Designing an antibody Fv against a bacterial YbhB/YbcL family Raf kinase inhibitor-like protein

This site mixes acidic, basic and hydrophobic side chains with exposed loop backbone. A binder must pay for stripping water from those polar groups while fitting the nonpolar surface between them. All structures and binding changes here are computed, reflecting a model's judgment of each interface rather than measurement.

Target sequence: MSLQLTSTSFEAGGEIPRRHTCEGEDLSPPLAWTGVPEGTESFALIVDDPDAPDPRAPRMTWVHWVLYDLPADVRELPEGVRTLPPGTREGKNDWRRTGYGGPCPPIGRHRYVHKLYALDAVLGDLGTPTKAELEAAMKGHVLARAELVGTYRKSAR

Starting design: VH: EVQLQQSGAELVKPGASVKLSCKASGYTFTRYNIHWVKQRPGQGLEWIGLIKTRRGVAYYNEKFKTRATLTVDKSSSTAYMQLSSLTSEDSAVYYCARHELDPSRYAMDVWGTGTTVTVSS VL: QIVLTQSPALMAASPGEKVTITCSVSSSDEFGLFHWYQQKSETSPKPWIYGTSNLASGVPIRFSGSGSGTSYSLTISSLEAEDAATYYCQQVEGLKWTFGGGTKLEIK

Predicted complex (target, then binder):
Amino acid sequence: MSLQLTSTSFEAGGEIPRRHTCEGEDLSPPLAWTGVPEGTESFALIVDDPDAPDPRAPRMTWVHWVLYDLPADVRELPEGVRTLPPGTREGKNDWRRTGYGGPCPPIGRHRYVHKLYALDAVLGDLGTPTKAELEAAMKGHVLARAELVGTYRKSAR
Amino acid sequence: EVQLQQSGAELVKPGASVKLSCKASGYTFTRYNIHWVKQRPGQGLEWIGLIKTRRGVAYYNEKFKTRATLTVDKSSSTAYMQLSSLTSEDSAVYYCARHELDPSRYAMDVWGTGTTVTVSS
Amino acid sequence: QIVLTQSPALMAASPGEKVTITCSVSSSDEFGLFHWYQQKSETSPKPWIYGTSNLASGVPIRFSGSGSGTSYSLTISSLEAEDAATYYCQQVEGLKWTFGGGTKLEIK
Repeated sequence: MSLQLTSTSFEAGGEIPRRHTCEGEDLSPPLAWTGVPEGTESFALIVDDPDAPDPRAPRMTWVHWVLYDLPADVRELPEGVRTLPPGTREGKNDWRRTGYGGPCPPIGRHRYVHKLYALDAVLGDLGTPTKAELEAAMKGHVLARAELVGTYRKSAR
Repeated sequence: EVQLQQSGAELVKPGASVKLSCKASGYTFTRYNIHWVKQRPGQGLEWIGLIKTRRGVAYYNEKFKTRATLTVDKSSSTAYMQLSSLTSEDSAVYYCARHELDPSRYAMDVWGTGTTVTVSS
Repeated sequence: QIVLTQSPALMAASPGEKVTITCSVSSSDEFGLFHWYQQKSETSPKPWIYGTSNLASGVPIRFSGSGSGTSYSLTISSLEAEDAATYYCQQVEGLKWTFGGGTKLEIK
């Protein structure tokens, strides 16, 4: 059985509810996963938006959330998680801070890609890594990956 | 000085088992994992499996999964490989090698001297 | 299943020549690591190039590594007699460690 990532707040390809976005409470979505491969010692989670600023003319990928060293026995993160599972480490999003930042697309409907990686090792203290720094440290360690894509378009004003 | 000392040559009969040893010295044994690699005469390297020395959990190449058993003895800093149901195709040199855990390097950095196993009928 | 195909399997070259050994991977993995090992006759393999392009300790600067995706190479800019050996590529992908078939390099 392969690694699968889901949310109780939206279906794959579906719209992310307003409460997880800048137009609401900016709460992290509830995430859950199954199909964890043998040998998993930790997980990493990266949430990013490849459609910034405009999906018709994207110029960059905007990083919303970076977590690593999630414990091997963890199978979910609750909505609006404040206290991360013990041992979990954080990296820097593209607002240059730790923690979740919700969808806030300036133009059009963007994709928000939630990427979960099962790793064969605990990476240890990398400081507060960017997505790129975390990905470099993950090389050679990835047992499986899963994606969950949600979309969001800001309300008209 | 970091070393992996392997047990001496083995001459065994078809159908038997052999248990090879790999004694580590010069470093903290439980900070590195141990691999086992097979090389038949005049042929290439074939990965058998690895054992995570801290907890003694082993992972195998599917080709060897039913016949190879990897273990460790942390008190003597020694890794073992037992290979059962031997055939002439198991005649080879068997290496142990350590796997560096440093995130900047993920290679088999130190290799043992090898143990020659000869299966003769 | 990942297969690493080295080319050529056997070659001979003269001192001073540029030598390139290639390794192709059956499928690309953005999180795979790629290494090279040198093995001389009757000795254990030695780490030679790690992470595609980083020389292991003591490796002469005439050696270099490159590659991405499904294609990797080891290059010797000016062959020396001591470089005669068999060179193995290796890919690491999680708990799967796969060697190529080897390239035996001889001096003419």

Binder residues carry H: (heavy chain) or L: (light chain), numbered sequentially along each chain; target residues have no prefix. Each variant is built on and compared with the reference, the best design so far.

Variant 1 is H:Y59K + L:F31Y. H:Tyr59, in CDR-H2, rests against Glu38 and Gly39. L:Phe31, in CDR-L1, nestles among Tyr117, Glu135, Met138, Val142 and Arg145, and its backbone hydrogen-bonds to Gly140. Is the pair likely to make the binder stickier?

Result: No, likely far less sticky. The model finds no reliable binding arrangement. Burying a hydroxyl in a partly hydrophobic pocket may be costly, as may losing the ring at H:59.

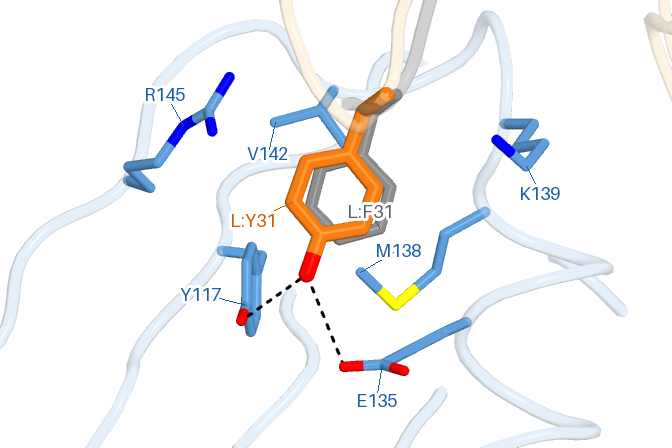
L:F31Y beside Tyr117, Met138, Val142 and Arg145, with the old side chain gray, the new one orange and target residues blue. In every panel, a dashed line is a polar contact in that particular model; the discussion ignores those that don't recur across predictions.

Variant 2 is L:D29E + L:G94D. L:Asp29, in CDR-L1, forms a salt bridge with Arg145, and L:Gly94, in CDR-L3, makes a backbone hydrogen bond with Gly140. Do these replacements weaken or strengthen the grip?

Result: They greatly weaken the predicted grip, leaving the pose uncertain. Aspartate at L:94 plausibly forces bulk and charge into a close approach between backbones, though the longer acid at L:29 may contribute.

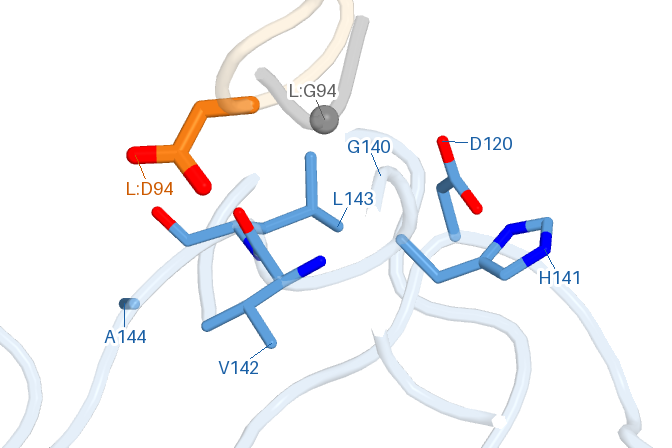
L:G94D overlaid on the reference pose, near Asp120, Gly140, Val142 and Leu143.

Variant 3 is H:L101R + L:G32A. Neither H:Leu101, in CDR-H3, nor L:Gly32, in CDR-L1, touches the target consistently. Relative to the reference, is this a tighter or a looser binder?

Result: Tighter, by prediction, and it becomes the reference. H:Arg101 only grazes His141, and L:Ala32 makes no lasting contact, so contacts explain little. Arginine may suit nearby Asp120, or alanine may steady its loop.

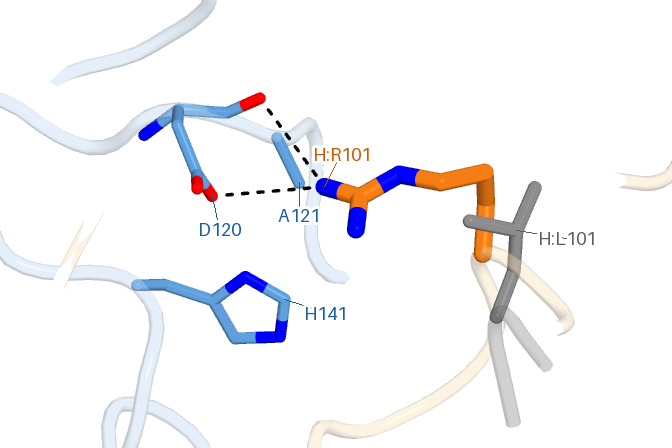
H:L101R with Asp120, Ala121 and His141.

Variant 4 is H:D102R + L:E93S + L:W97F. H:Asp102, in CDR-H3, brushes His141. In CDR-L3, L:Glu93 lightly touches Gly140, Val142 and Arg145, while L:Trp97 has no persistent contact. Does this set improve complementarity?

Result: Yes, predicted binding improves, and all three replacements are carried forward. H:Arg102 and L:Phe97 make no stable contact here, and L:Ser93 skims Gly140 and Val142. L:Glu30 regains a salt bridge with Arg145 seen in the starting design. Shedding two acids may suit a site bearing several carboxylates, but no single replacement can be credited.

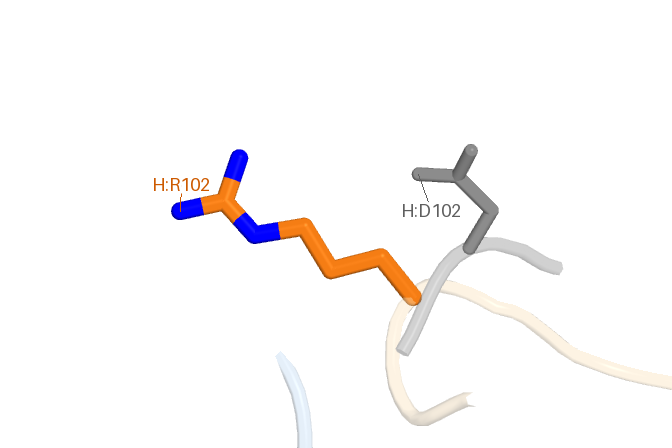
H:D102R, with no target residue near enough to be drawn.

Variant 5 is H:K52R + L:L33S. H:Lys52, in CDR-H2, pairs with Glu41 and hydrogen-bonds to the Asp120 backbone. L:Leu33, in CDR-L1, lies against Lys139 and Gly140. Is the binder likely to become stickier?

Result: No, likely less sticky. H:Arg52 keeps both of lysine's interactions and also reaches Gly39, whereas L:Ser33 touches only Lys139. The lost nonpolar cover over Gly140 is the likelier cause.

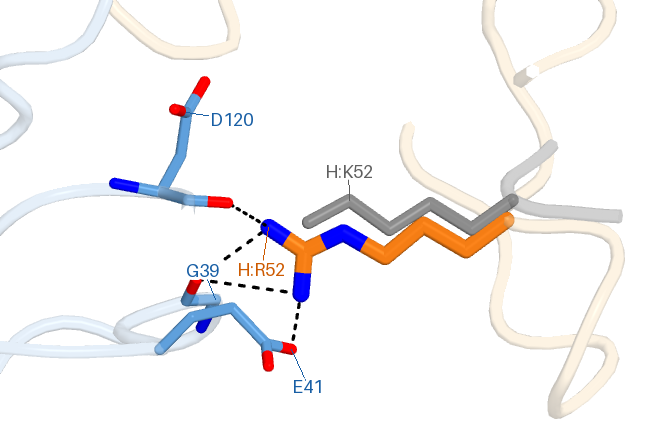
H:K52R with Gly39, Glu41 and Asp120.

Variant 6 is H:R55G + L:D29N + L:A32M. H:Arg55, in CDR-H2, forms a salt bridge with Glu41. L:Asp29 now has no regular partner, and L:Ala32 just reaches Lys139 and Gly140. Is the grip weakened or strengthened?

Result: Neither; the predicted grip is essentially unchanged, and the reference stays. None of the new residues holds a contact, but L:Gly94 gains a backbone hydrogen bond with Val142, and L:Leu95 gains one with Asp120 and meets Gly39. The H:Arg55 bridge seems either dispensable or offset by these gains.

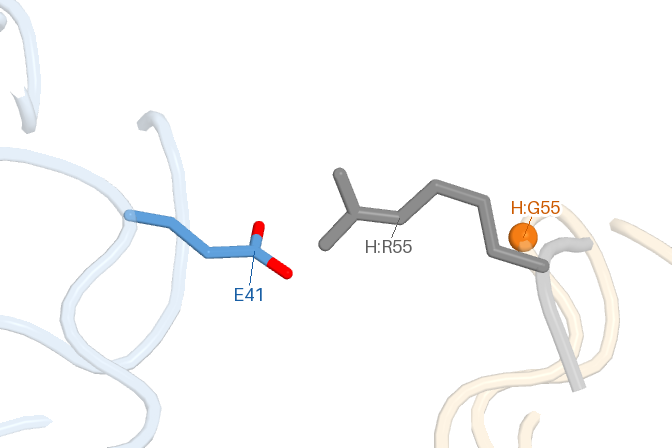
H:R55G with Glu41.

Variant 7 is H:R101Q + L:L33Q + L:G94Q. H:Arg101 grazes Ala121 and His141, L:Leu33 covers Lys139 and Gly140, and L:Gly94 bonds to the Gly140 backbone. Is this binder tighter or looser than the reference?

Result: Looser, the model predicts. H:Gln101 keeps the same light contacts, while L:Gln33 retains the packing and adds a hydrogen bond to the Lys139 backbone. L:Gln94 meets Leu143 but loses the Gly140 bond, suggesting that a side chain here pushes the backbones apart. The lost charge at H:101 could also matter.

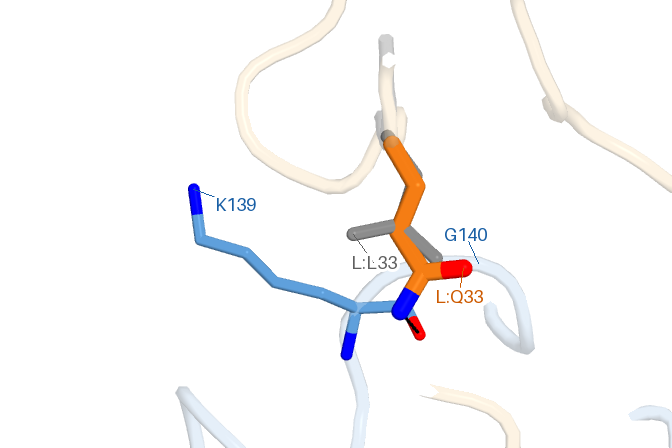
L:L33Q with Lys139 and Gly140.

Variant 8 is L:L33Y + L:S93G + L:G94I. L:Leu33 sits on Lys139 and Gly140, L:Ser93 skims Gly140 and Val142, and L:Gly94 hydrogen-bonds to Gly140. Do the replacements improve the fit?

Result: No, predicted binding worsens sharply, and no dependable pose emerges. Branched isoleucine probably cannot fit where glycine does, and tyrosine may crowd the same target loop.

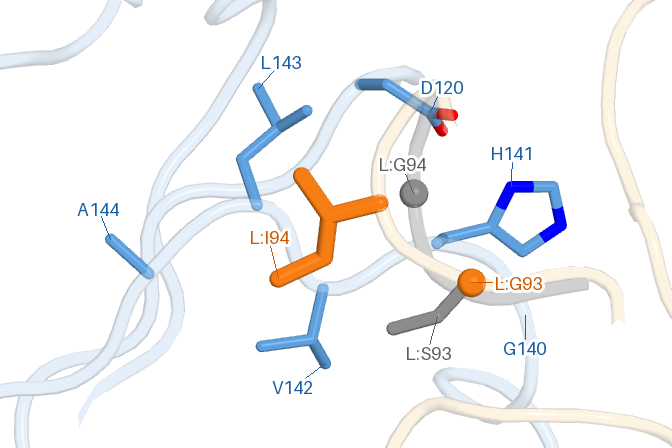
L:G94I and L:S93G overlaid on the reference pose, near Gly140, His141, Val142 and Leu143.

Variant 9 is H:R105H + L:E30G + L:V92F. H:Arg105, in CDR-H3, has no steady partner. L:Glu30, in CDR-L1, bridges to Arg145 and bonds through its backbone to Lys139, though it lies near the like-charged Glu135. L:Val92, in CDR-L3, brushes Gly140. Is this variant likely to be stickier?

Result: No, likely less sticky. H:His105 grazes Ala137 and Lys139, L:Phe92 presses against Gly140, and L:Ser93 gains a hydrogen bond to the Val142 backbone. L:Gly30 keeps the backbone bond but forfeits the salt bridge, a loss that may outweigh those additions.

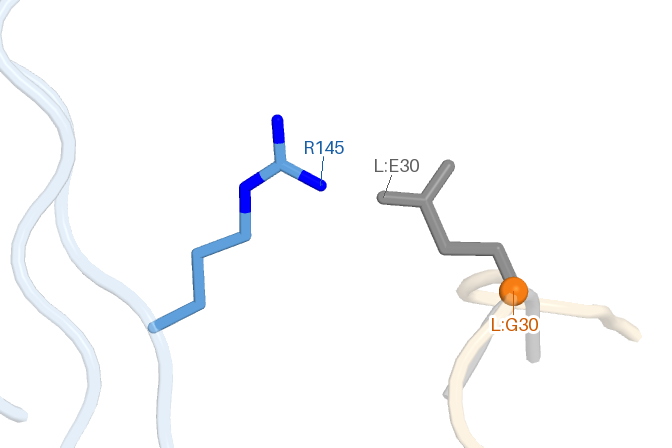
L:E30G with Arg145.

Variant 10 is H:Y59I + L:L95M. H:Tyr59 lies on Glu38 and Gly39, and L:Leu95, in CDR-L3, fits against Asp120 and Leu143. Does the pair weaken or strengthen the grip?

Result: It weakens the modelled grip severely. L:Met95 keeps leucine's partners, but H:Ile59 loses hold of the target. Backbone hydrogen bonds from H:Ser104 to His141 and from L:Gly94 to Gly140 also vanish. A flat ring at H:59 may help seat the whole interface, although methionine could share the blame.

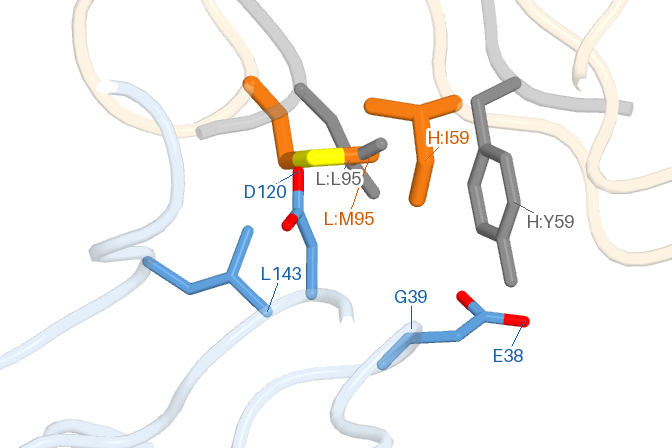
L:L95M and H:Y59I with Glu38, Gly39, Asp120 and Leu143.

Variant 11 is H:K52R + H:R105K. H:Lys52 engages the Glu41 side chain and the Asp120 backbone, while H:Arg105 makes no sustained contact. Against the reference, is binding tighter or looser?

Result: Predicted to be tighter, so this becomes the reference. H:Arg52 keeps the Asp120 bond and lies against Glu41 without a salt bridge; H:Lys105 stays free. These contacts do not explain the gain. Arginine is evidently acceptable at H:52, which strengthens the case against L:L33S in variant 5.

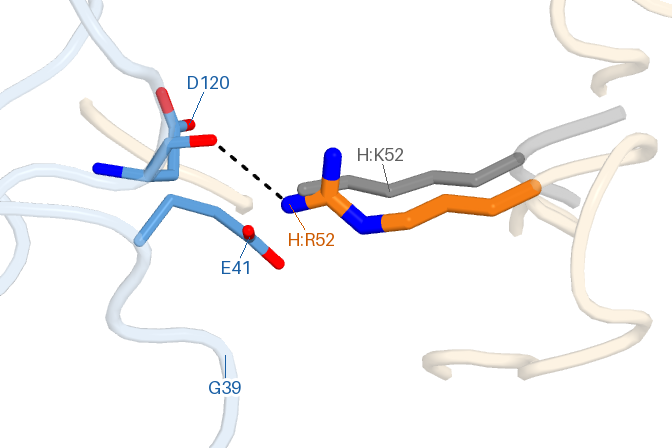
H:K52R with Gly39, Glu41 and Asp120.

Variant 12 is H:R52S + L:F31G. H:Arg52 contacts Glu41 and the Asp120 backbone. L:Phe31 fills the space among Tyr117, Glu135, Met138 and Val142, with a backbone bond to Gly140. Does complementarity improve?

Result: No, computed binding is far worse, with no trustworthy pose. Glycine would leave the pocket empty, and serine is probably too short to reach arginine's partners. Either could suffice.

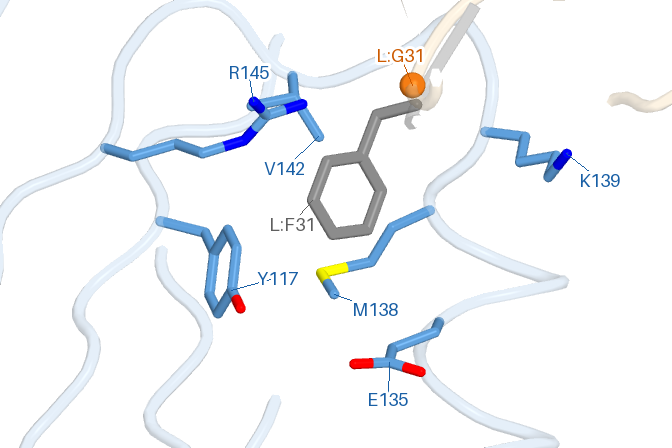
L:F31G with Tyr117, Glu135, Met138 and Val142.

Variant 13 is H:R52K + H:R102S. H:Arg52 touches Glu41 and bonds to Asp120. In the current reference, H:Arg102 lies against Asp120 and His141, forming a salt bridge with the former and hydrogen bonds to His141 and the Gly140 backbone. Is the binder likely to become stickier?

Result: No, likely about unchanged, and the reference is kept. H:Lys52 restores the Glu41 salt bridge and retains the Asp120 bond, while H:Ser102 touches only Ala121. The H:Arg102 network may be worth less than it appears, or the restored bridge may compensate.

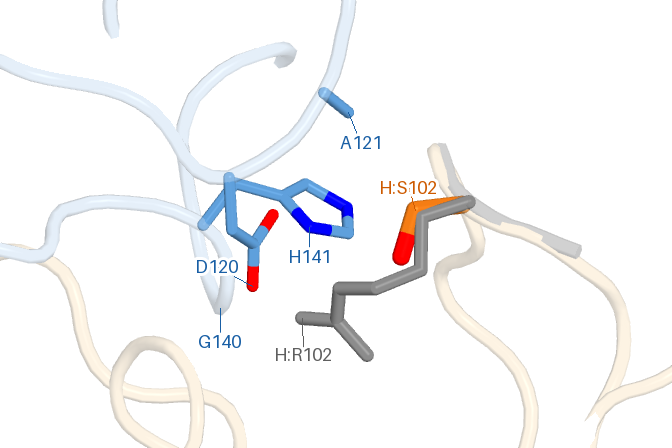
H:R102S with Asp120, Ala121, Gly140 and His141.

Variant 14 is H:R52H + L:L95W. H:Arg52 spans Glu41 and Asp120, and L:Leu95 sits against Asp120 and Leu143. Is the grip weakened or strengthened?

Result: Greatly weakened in the prediction, which settles on no clear pose. Histidine is shorter than arginine and mostly uncharged, while tryptophan may overfill leucine's space.

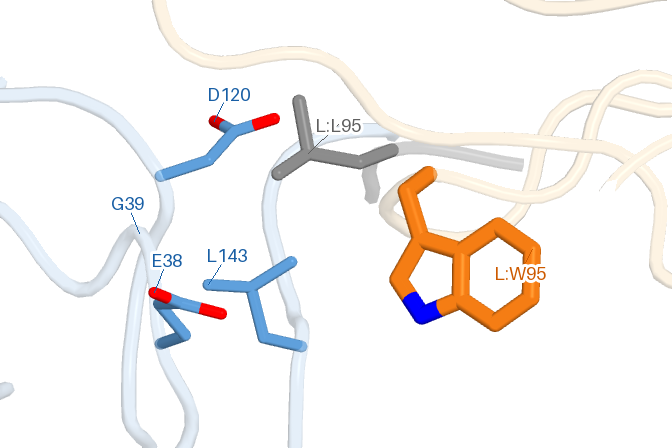
L:L95W with Glu38, Gly39, Asp120 and Leu143.

Variant 15 is H:R55H + L:L95Y. H:Arg55 pairs with Glu41, and L:Leu95 contacts Asp120 and Leu143. Is this a tighter or a looser binder than the reference?

Result: Much looser, as modelled. H:His55 loses the salt bridge. L:Tyr95 keeps leucine's partners, reaches Gly39 and hydrogen-bonds to its backbone. Since variant 6 tolerates losing H:Arg55, the bulky ring is the stronger suspect despite its added contacts.

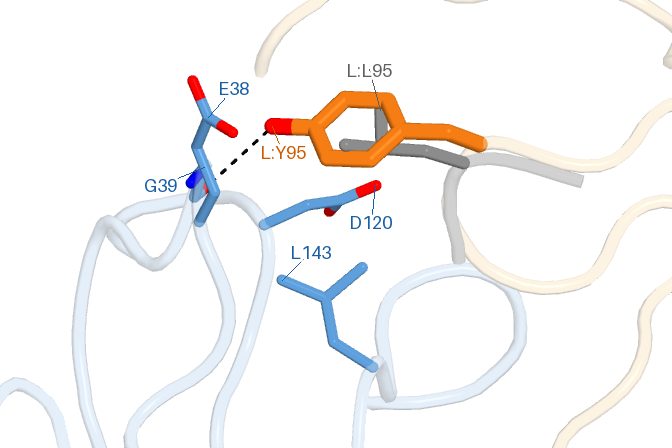
L:L95Y with Glu38, Gly39, Asp120 and Leu143.

The best design overall is variant 11, predicted to bind far better than the start. It carries H:K52R + H:L101R + H:D102R + H:R105K + L:G32A + L:E93S + L:W97F.

Final design: VH: EVQLQQSGAELVKPGASVKLSCKASGYTFTRYNIHWVKQRPGQGLEWIGLIRTRRGVAYYNEKFKTRATLTVDKSSSTAYMQLSSLTSEDSAVYYCARHERRPSKYAMDVWGTGTTVTVSS VL: QIVLTQSPALMAASPGEKVTITCSVSSSDEFALFHWYQQKSETSPKPWIYGTSNLASGVPIRFSGSGSGTSYSLTISSLEAEDAATYYCQQVSGLKFTFGGGTKLEIK

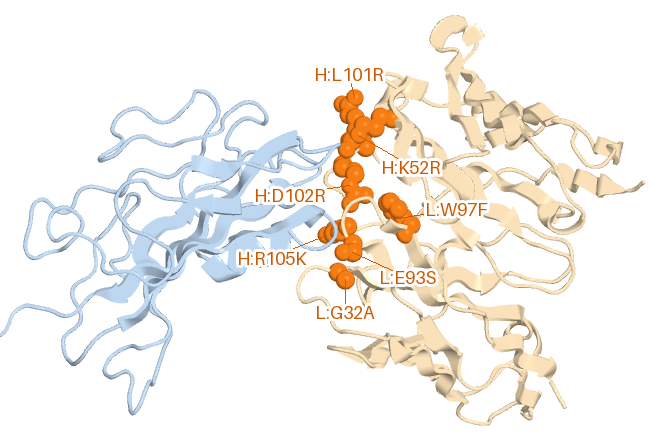
The final complex, with the target pale blue, the binder pale orange and side chains that differ from the start as orange spheres.

The predictions favor keeping a closely fitted core: phenylalanine at L:31 among Tyr117, Met138 and Val142, leucine at L:33 over Lys139 and Gly140, glycine at L:94 against the Gly140 backbone, leucine at L:95 beside Leu143, and tyrosine at H:59 on Glu38 and Gly39. Around it, they favor a long basic side chain at H:52 for Glu41 and Asp120, and glutamate at L:30 for Arg145.

Gains come with replacements outside that core, including a more positive CDR-H3, which contacts Asp120, Ala121, Leu123 and His141. H:Arg55 and H:Arg102 nevertheless appear replaceable. Because replacements always come in groups, these preferences remain inferences. The predictions argue against any side chain at L:94, aromatic bulk at L:95, short residues at H:52 and tampering with the rings at L:31 and H:59. An added hydrogen bond does not by itself signal better predicted binding.